# Designing a minibinder against a YopX domain protein

The target is the YopX protein domain-containing protein from Lachnospiraceae bacterium 10-1.

Target sequence: MGVILFRGKCIEGADSGKWVKGYVSGPCATDTEKGIVSYYFRAVESWGGTKQCMISAETICLCTGKEYMDGETAYEGDIFESQAGGQLMILRFGTYQAYCPVDETYMDSVGFYAECEGYPDMPIGDLKDYALKVGNIFDNPELLRK

Starting binder sequence: DRLYAGLSAAEKAQLEQAIRDTRRIVGLSEAEITRMDVVEVRDDDDPDLIVVDVDLYLQLGEYEVLFLLNIPIERDQ

Modelled complex:
Amino acid sequence: MGVILFRGKCIEGADSGKWVKGYVSGPCATDTEKGIVSYYFRAVESWGGTKQCMISAETICLCTGKEYMDGETAYEGDIFESQAGGQLMILRFGTYQAYCPVDETYMDSVGFYAECEGYPDMPIGDLKDYALKVGNIFDNPELLRK
Amino acid sequence: DRLYAGLSAAEKAQLEQAIRDTRRIVGLSEAEITRMDVVEVRDDDDPDLIVVDVDLYLQLGEYEVLFLLNIPIERDQ
Repeated sequence: MGVILFRGKCIEGADSGKWVKGYVSGPCATDTEKGIVSYYFRAVESWGGTKQCMISAETICLCTGKEYMDGETAYEGDIFESQAGGQLMILRFGTYQAYCPVDETYMDSVGFYAECEGYPDMPIGDLKDYALKVGNIFDNPELLRK
Repeated sequence: DRLYAGLSAAEKAQLEQAIRDTRRIVGLSEAEITRMDVVEVRDDDDPDLIVVDVDLYLQLGEYEVLFLLNIPIERDQ
């Protein structure tokens, strides 16, 4: 099973400020201190073709291949709400420490996980059973203020 | 990989750096590169550039991530 689609936020042209999904192309612009700051993207269009756009490198997010309760596709960087508990969570990808109560220790896990202040990291599970997207960390940083 | 071997050392270094940078930016620096196919080396409209098309396979735990990159690099001449 592979992850080959991403989303990114366009920074040029008519689509500036809009999110697109597609494939990462080669790097575009670099900054002396930050390194690569933009990429070209082969954005997938509804008719099945692609077009090139330029995106901000920091907004590149992995597609989980999963959907929320309303059918929206879930991506790394989403802020979503559990309908069971009401807490807000950030969708992350990588290595994380899941707490194991039986062993009273943290266990290394790899994959997509939910980050929630005050709670251990947890795998995202079947988001369509419990979760709705409320924003993302790039457009909605105010949701994370406290 | 015969197309990769045909690149100069300077061209390979640029390709490898772009791959390292991309992996860092998307949070996959810890992932293992399990396969790298240089599928085409193309001329660019800019005569100082070539474009290297790379199918890059990464593995982190049970997850496999595939990049379909088109990396512009400067010719070594």

Nothing here was measured in a lab: all structures and binding effects are computational predictions.

1. The starting binder is the first reference, and D21Y+T22W changes its second helix. D21 rests against target I36, while T22 contacts and hydrogen-bonds to target Y39. The pair is predicted to destabilize the complex severely. No reliable binding arrangement emerges, perhaps because the aromatic rings are too bulky here.

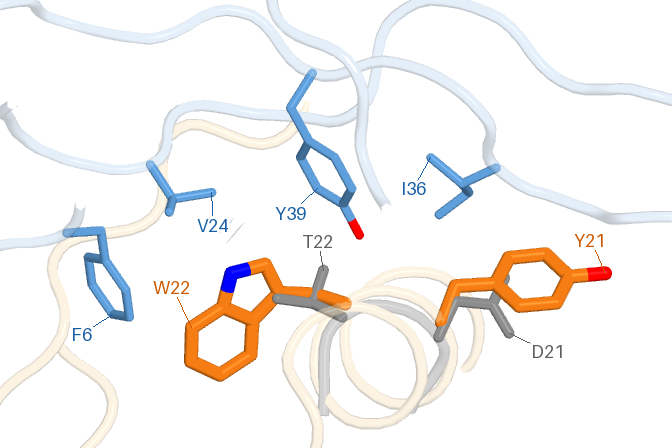
D21Y+T22W overlaid on the reference pose near target I36 and Y39, with old side chains gray, new ones orange and target residues blue. The close-ups each come from a single predicted structure, whose polar contacts are dashed; the text counts only contacts that most of the models share.

2. V65G removes a side chain from the binder's third strand that only grazes target V3, F6 and L62. This is predicted to stabilize the complex greatly, and the design becomes the reference. G65 lies lightly against target M1, G2 and I4, and the binder shifts. Its V26, L28 and Y57 gain contacts with target F6, L62 and M1, respectively, while its I25 and Y63 lose some packing. Glycine probably lets the surrounding residues settle into a better fit.

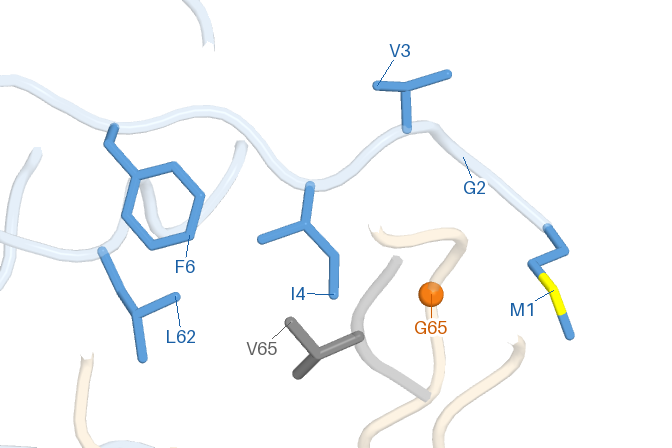
V65G beside target M1, G2, V3, I4, F6 and L62.

3. L28Y+E64V alters a loop leucine nestled against target I4, L62 and F93, and a third-strand glutamate touching target M1. Strong destabilization is predicted, and the binder cannot be placed with confidence. Tyrosine may crowd the hydrophobic patch, but either substitution could be responsible.

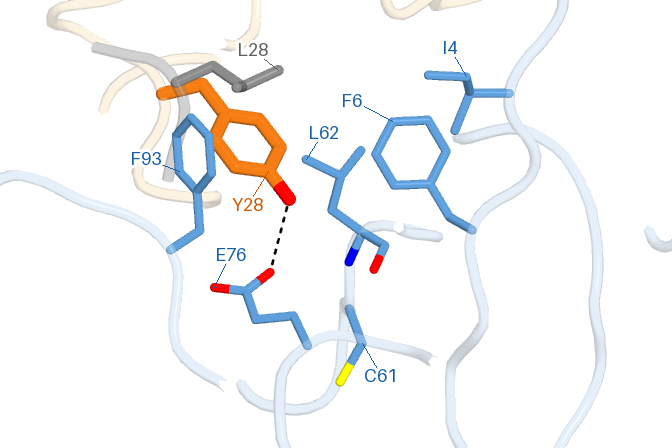
L28Y among target I4, F6, L62 and F93.

4. Both halves of G65E+N70L fall in the third strand. G65 skims target M1, G2 and I4, and N70 contacts target S25, with a hydrogen bond between their backbones. The complex is predicted to be much less stable, with no dependable pose. A glutamate at 65 may take back the room that glycine freed.

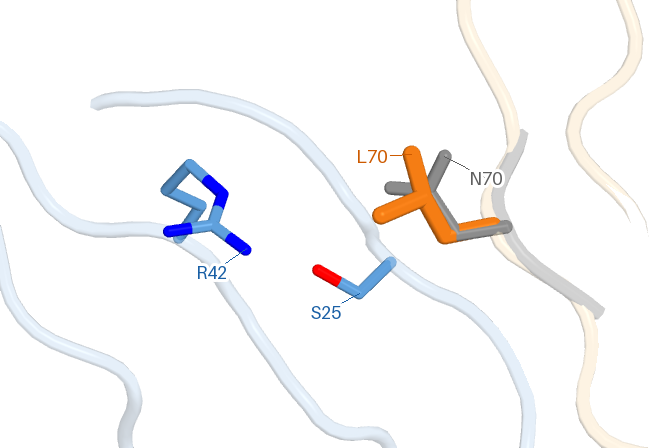
N70L overlaid on the reference pose near target S25 and R42.

5. L69M replaces a third-strand leucine that just brushes target V24 and S25. Predicted stability is essentially unchanged, so the reference keeps leucine. Methionine makes the same faint contacts, which may explain the tolerance. Nearby, binder N70 moves its backbone hydrogen bond from target S25 to G26.

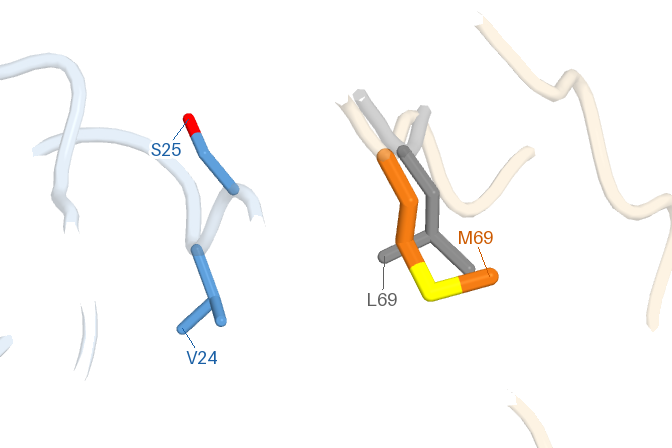
L69M next to target V24 and S25.

6. D21E+Y63M changes a helix aspartate in marginal contact with target Y39 and a loop tyrosine lying against target I4, F93 and F112. Together they are predicted to stabilize the complex, and both carry forward. E21 reaches target I36 and hydrogen-bonds to its backbone, binder I25 regains contact with that residue, and M63 keeps only target F93. Glutamate's extra reach plausibly helps, though neither substitution is tested alone.

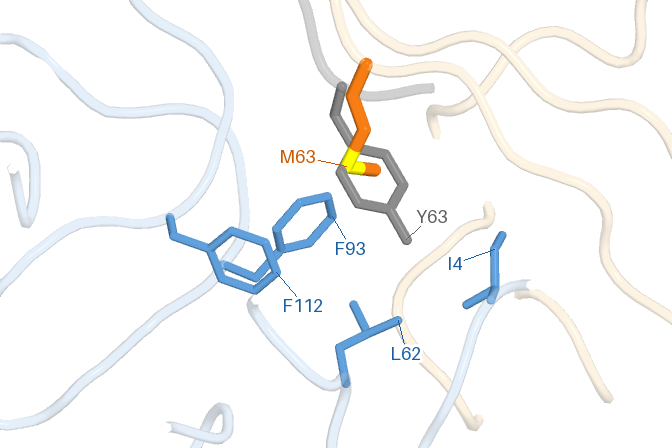
Y63M with target I4, L62, F93 and F112.

7. V26F+G61L enlarges a helix valine that meets target F6 and I60, and a loop glycine that scarcely reaches target V110. The prediction is a large destabilization. In a shifted pose, F26 contacts target V24, Y39 and I60, L61 finds no consistent partner, and binder I25, L28 and Y57 lose contacts. The new ring may be pushing the helix out of place.

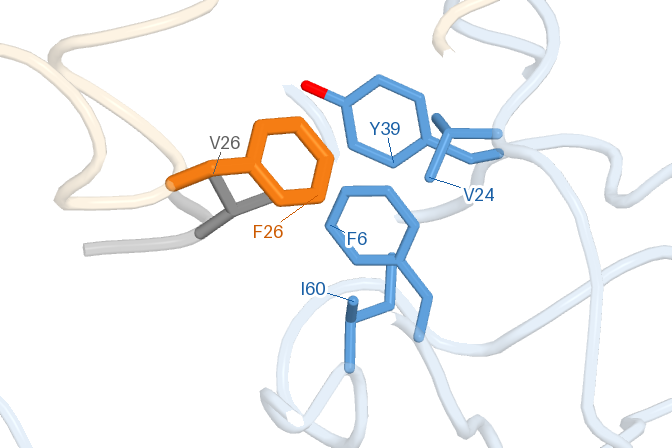
V26F among target F6, V24, Y39 and I60.

8. E64F swaps the third-strand glutamate beside target M1 for an aromatic residue. This alone is predicted to destabilize the complex sharply, leaving no well-defined pose. The contact with target M1 does not explain so large an effect.

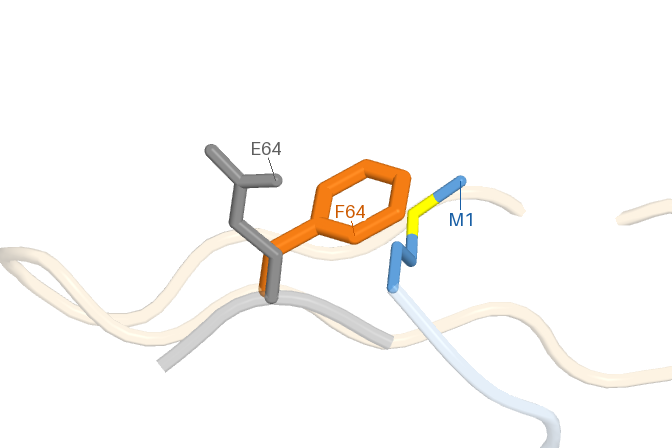
E64F overlaid on the reference pose beside target M1.

9. L60M changes a loop leucine that leans on target F93 and V110. It is predicted to destabilize the complex. M60 contacts target I4, F93 and F112, but binder E21 and T22 lose their hydrogen bonds to target I36 and Y39. Accommodating methionine may disturb the fit of the helix.

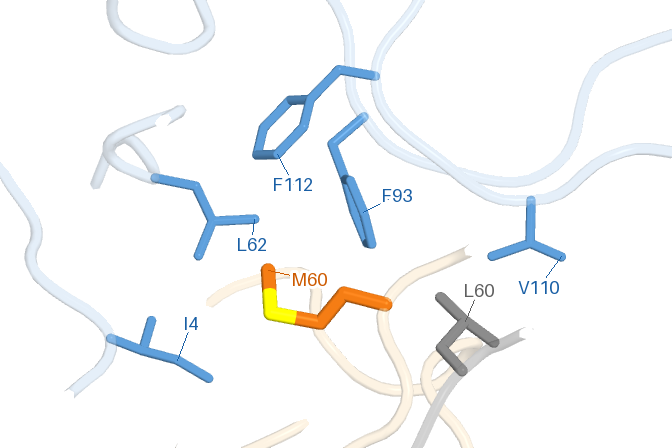
L60M with target I4, F93, V110 and F112.

10. L60E+L68R puts charges in place of loop L60, which touches target F93 and V110, and third-strand L68, which touches target V3. Predicted stability falls steeply, and no trustworthy pose is found. Burying charge against these nonpolar residues is probably costly.

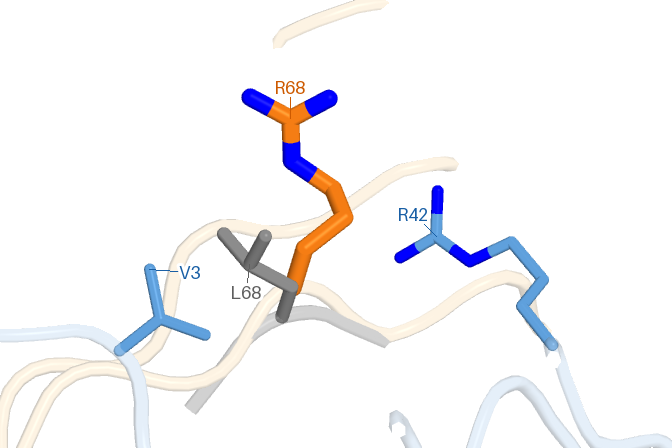
L68R overlaid on the reference pose near target V3 and R42.

11. Y57I+M63R replaces a second-strand tyrosine next to target M1 and the loop methionine next to target F93. The combination is predicted to stabilize the complex and becomes the reference. I57 stays against target M1, while R63 hydrogen-bonds to the backbone of target C63 and T64. Binder E30 gains contacts with target G94 and T95, and binder A31 with target F93, although binder E21 and T22 lose their hydrogen bonds. Arginine is well suited to reaching backbone carbonyls, but its contribution cannot be separated from that of I57.

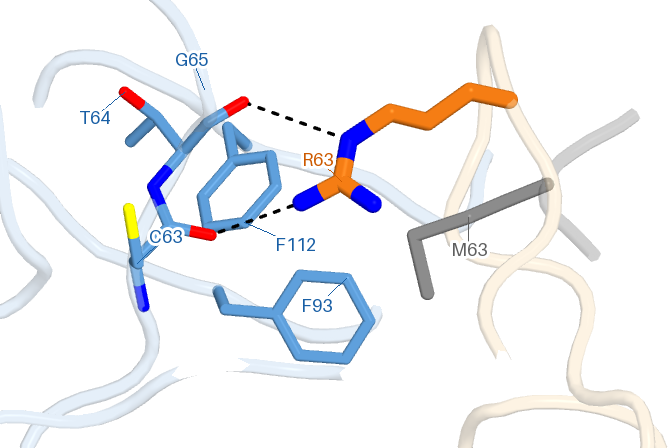
M63R with target C63, T64, G65, F93 and F112.

12. V26I adds a methyl group to the helix valine seated against target F6, V24 and I60. The substitution is predicted to destabilize the complex. I26 keeps target F6 and I60 but loses V24, while binder E21 and T22 recover their hydrogen bonds. The site seems to fit valine better than anything larger.

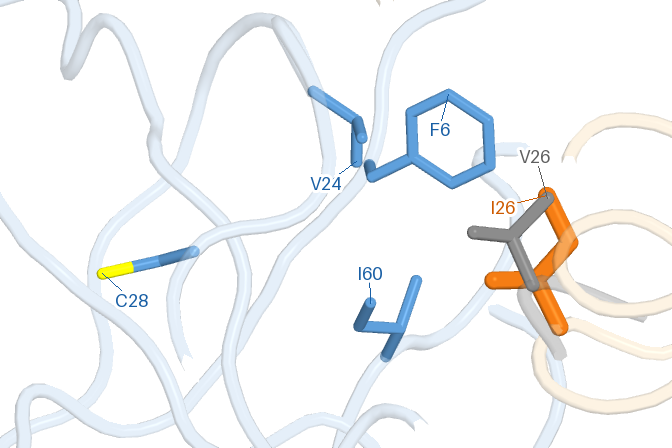
V26I among target F6, V24, C28 and I60.

13. In I25Y+E62Q, the outgoing helix isoleucine contacts target C28 and I36, and the loop glutamate forms a salt bridge with target K66. A major destabilization is predicted, with the binder's position unresolved. Crowding by tyrosine, loss of the charge pair, or both could account for it.

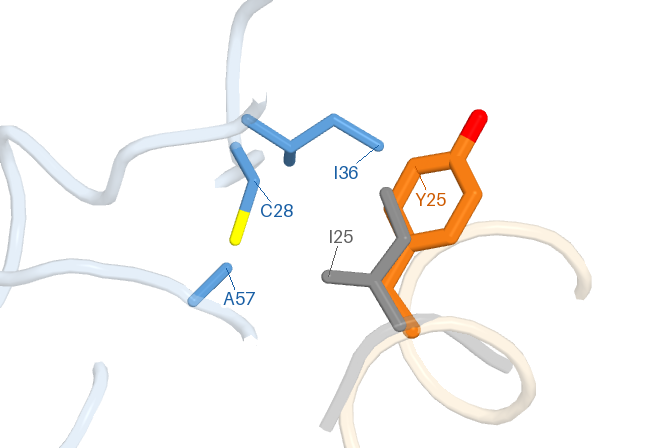
I25Y overlaid on the reference pose near target C28, I36 and A57.

14. L66K+L69F changes the third strand. L66 lies along target M1, G2 and V3, its backbone hydrogen-bonded to that of target G2 and I4, while L69 touches target S25. The pair is predicted to destabilize the complex heavily, and no convincing pose remains. Lysine may suit this largely nonpolar stretch poorly, though F69 could also interfere.

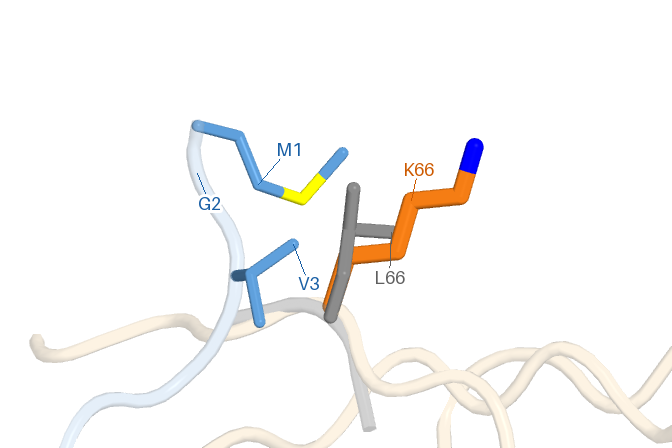
L66K overlaid on the reference pose beside target M1, G2 and V3.

15. T22F+N70H replaces a helix threonine that now only grazes target G26 and P27, and the strand asparagine whose backbone pairs with target S25. The modelled complex is strongly destabilized and has no settled arrangement. Histidine could make the same backbone bond, so the contacts offer no clear explanation.

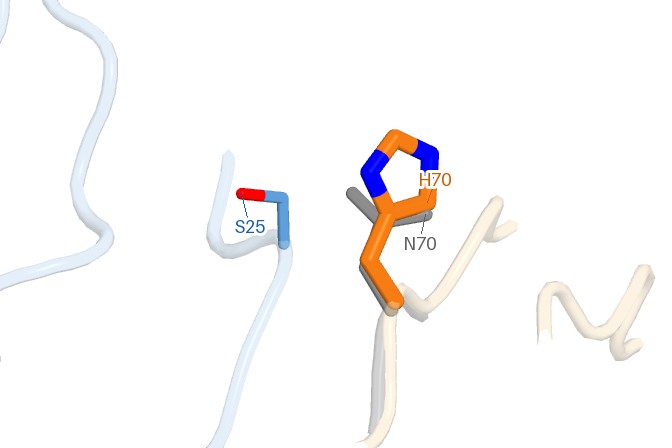
N70H overlaid on the reference pose beside target S25.

16. L28M+G65K alters the loop leucine against target F6 and L62, and the strand glycine near target M1, G2 and I4. It is predicted to destabilize the complex greatly, leaving the pose uncertain. As in design 4, a long, charged side chain at 65 may not fit, but again a second substitution clouds the cause.

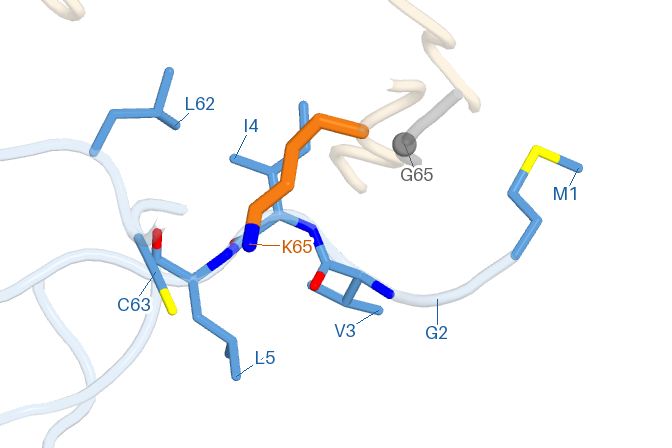
G65K overlaid on the reference pose near target M1, G2, I4 and L62.

17. V26I+L66Y changes the helix valine against target F6, V24 and I60, along with the leucine paired with the target's N-terminal segment. Here the predicted destabilization is large. I26 retains valine's partners, but Y66 makes no lasting contact, and binder E30 loses its hold on target G94 and T95. Since V26I alone costs less, tyrosine probably adds to the damage by disrupting the backbone pairing.

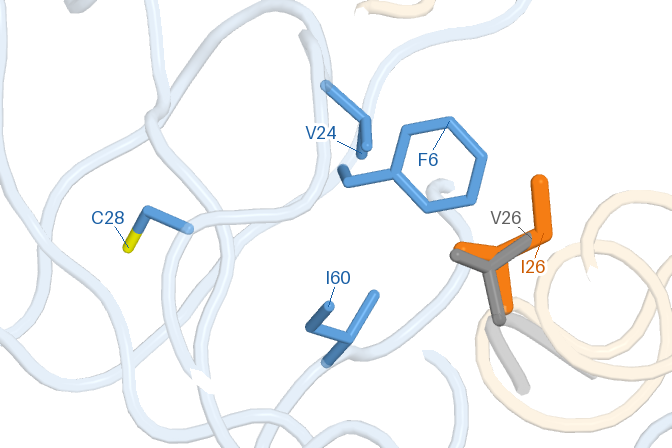
V26I with target F6, V24, C28 and I60.

18. I57V+L66M makes conservative changes to two strand residues that both contact target M1, with L66 also engaging target G2, V3 and I4. The pair is predicted to destabilize the complex severely, and no reliable pose results. Packing here may depend on side-chain shape as well as hydrophobicity.

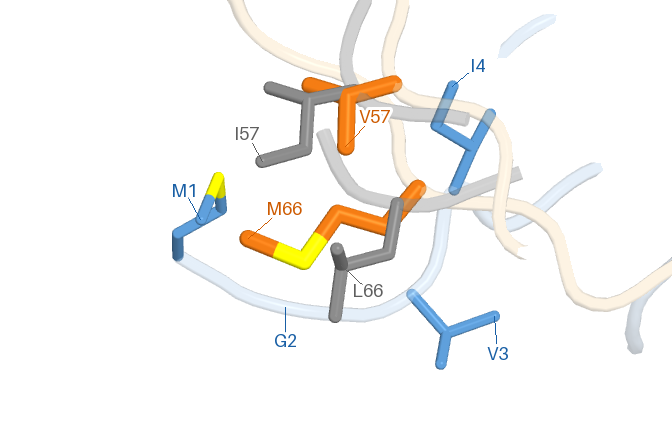
I57V+L66M overlaid on the reference pose near target M1, G2, V3 and I4.

19. E64L puts leucine in place of the third-strand glutamate touching target M1. A much less stable complex is predicted, with no clear placement for the binder. As with E64F, the contacts do not show why, though glutamate's charge or polarity may matter.

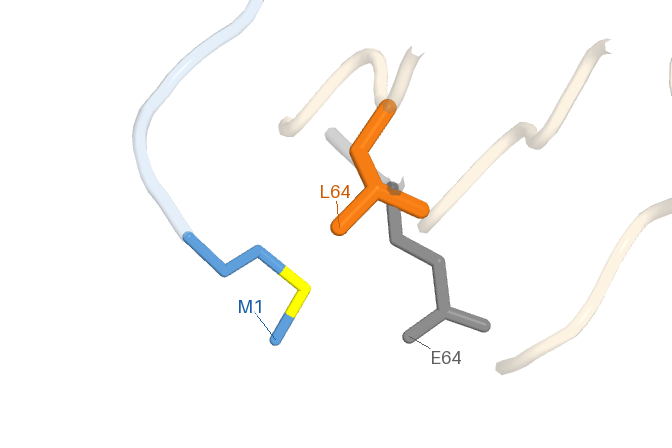
E64L overlaid on the reference pose beside target M1.

The best design overall is design 11, which carries D21E+Y57I+Y63R+V65G and is predicted to form a far more stable complex than the starting binder.

Final binder sequence: DRLYAGLSAAEKAQLEQAIRETRRIVGLSEAEITRMDVVEVRDDDDPDLIVVDVDLILQLGEREGLFLLNIPIERDQ

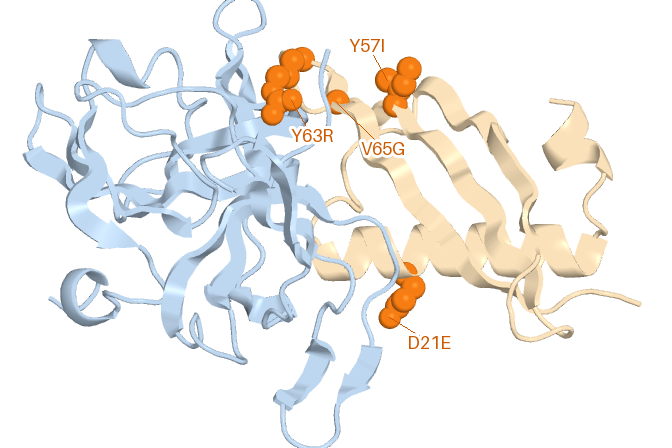
The final complex, with the target pale blue, the binder pale orange and side chains that differ from the start as orange spheres.

The predictions favor a binder that lays a strand along the target, with backbone hydrogen bonds from L66 to target G2 and I4 and from N70 to target S25. On that strand they prefer glutamate at 64, leucine at 66 and glycine at 65, the one gain traced to a single substitution.

Hydrophobic side chains carry much of the remaining modelled interface. Binder V26, L28 and F67 gather around target F6, I25 meets target C28 and I36, I57 meets target M1, and L60 covers target I4 and F93. Polar contacts complete the site: binder E30 hydrogen-bonds to target T95, E62 pairs with target K66, and R63 reaches the backbone of target C63 and T64.

The predictions argue most directly against hydrophobic replacements for binder E64, enlarging V26, and methionine at 60. Paired substitutions also suggest avoiding aromatic residues at binder positions 22, 25, 28 and 66, and charges at 60, 65 and 66.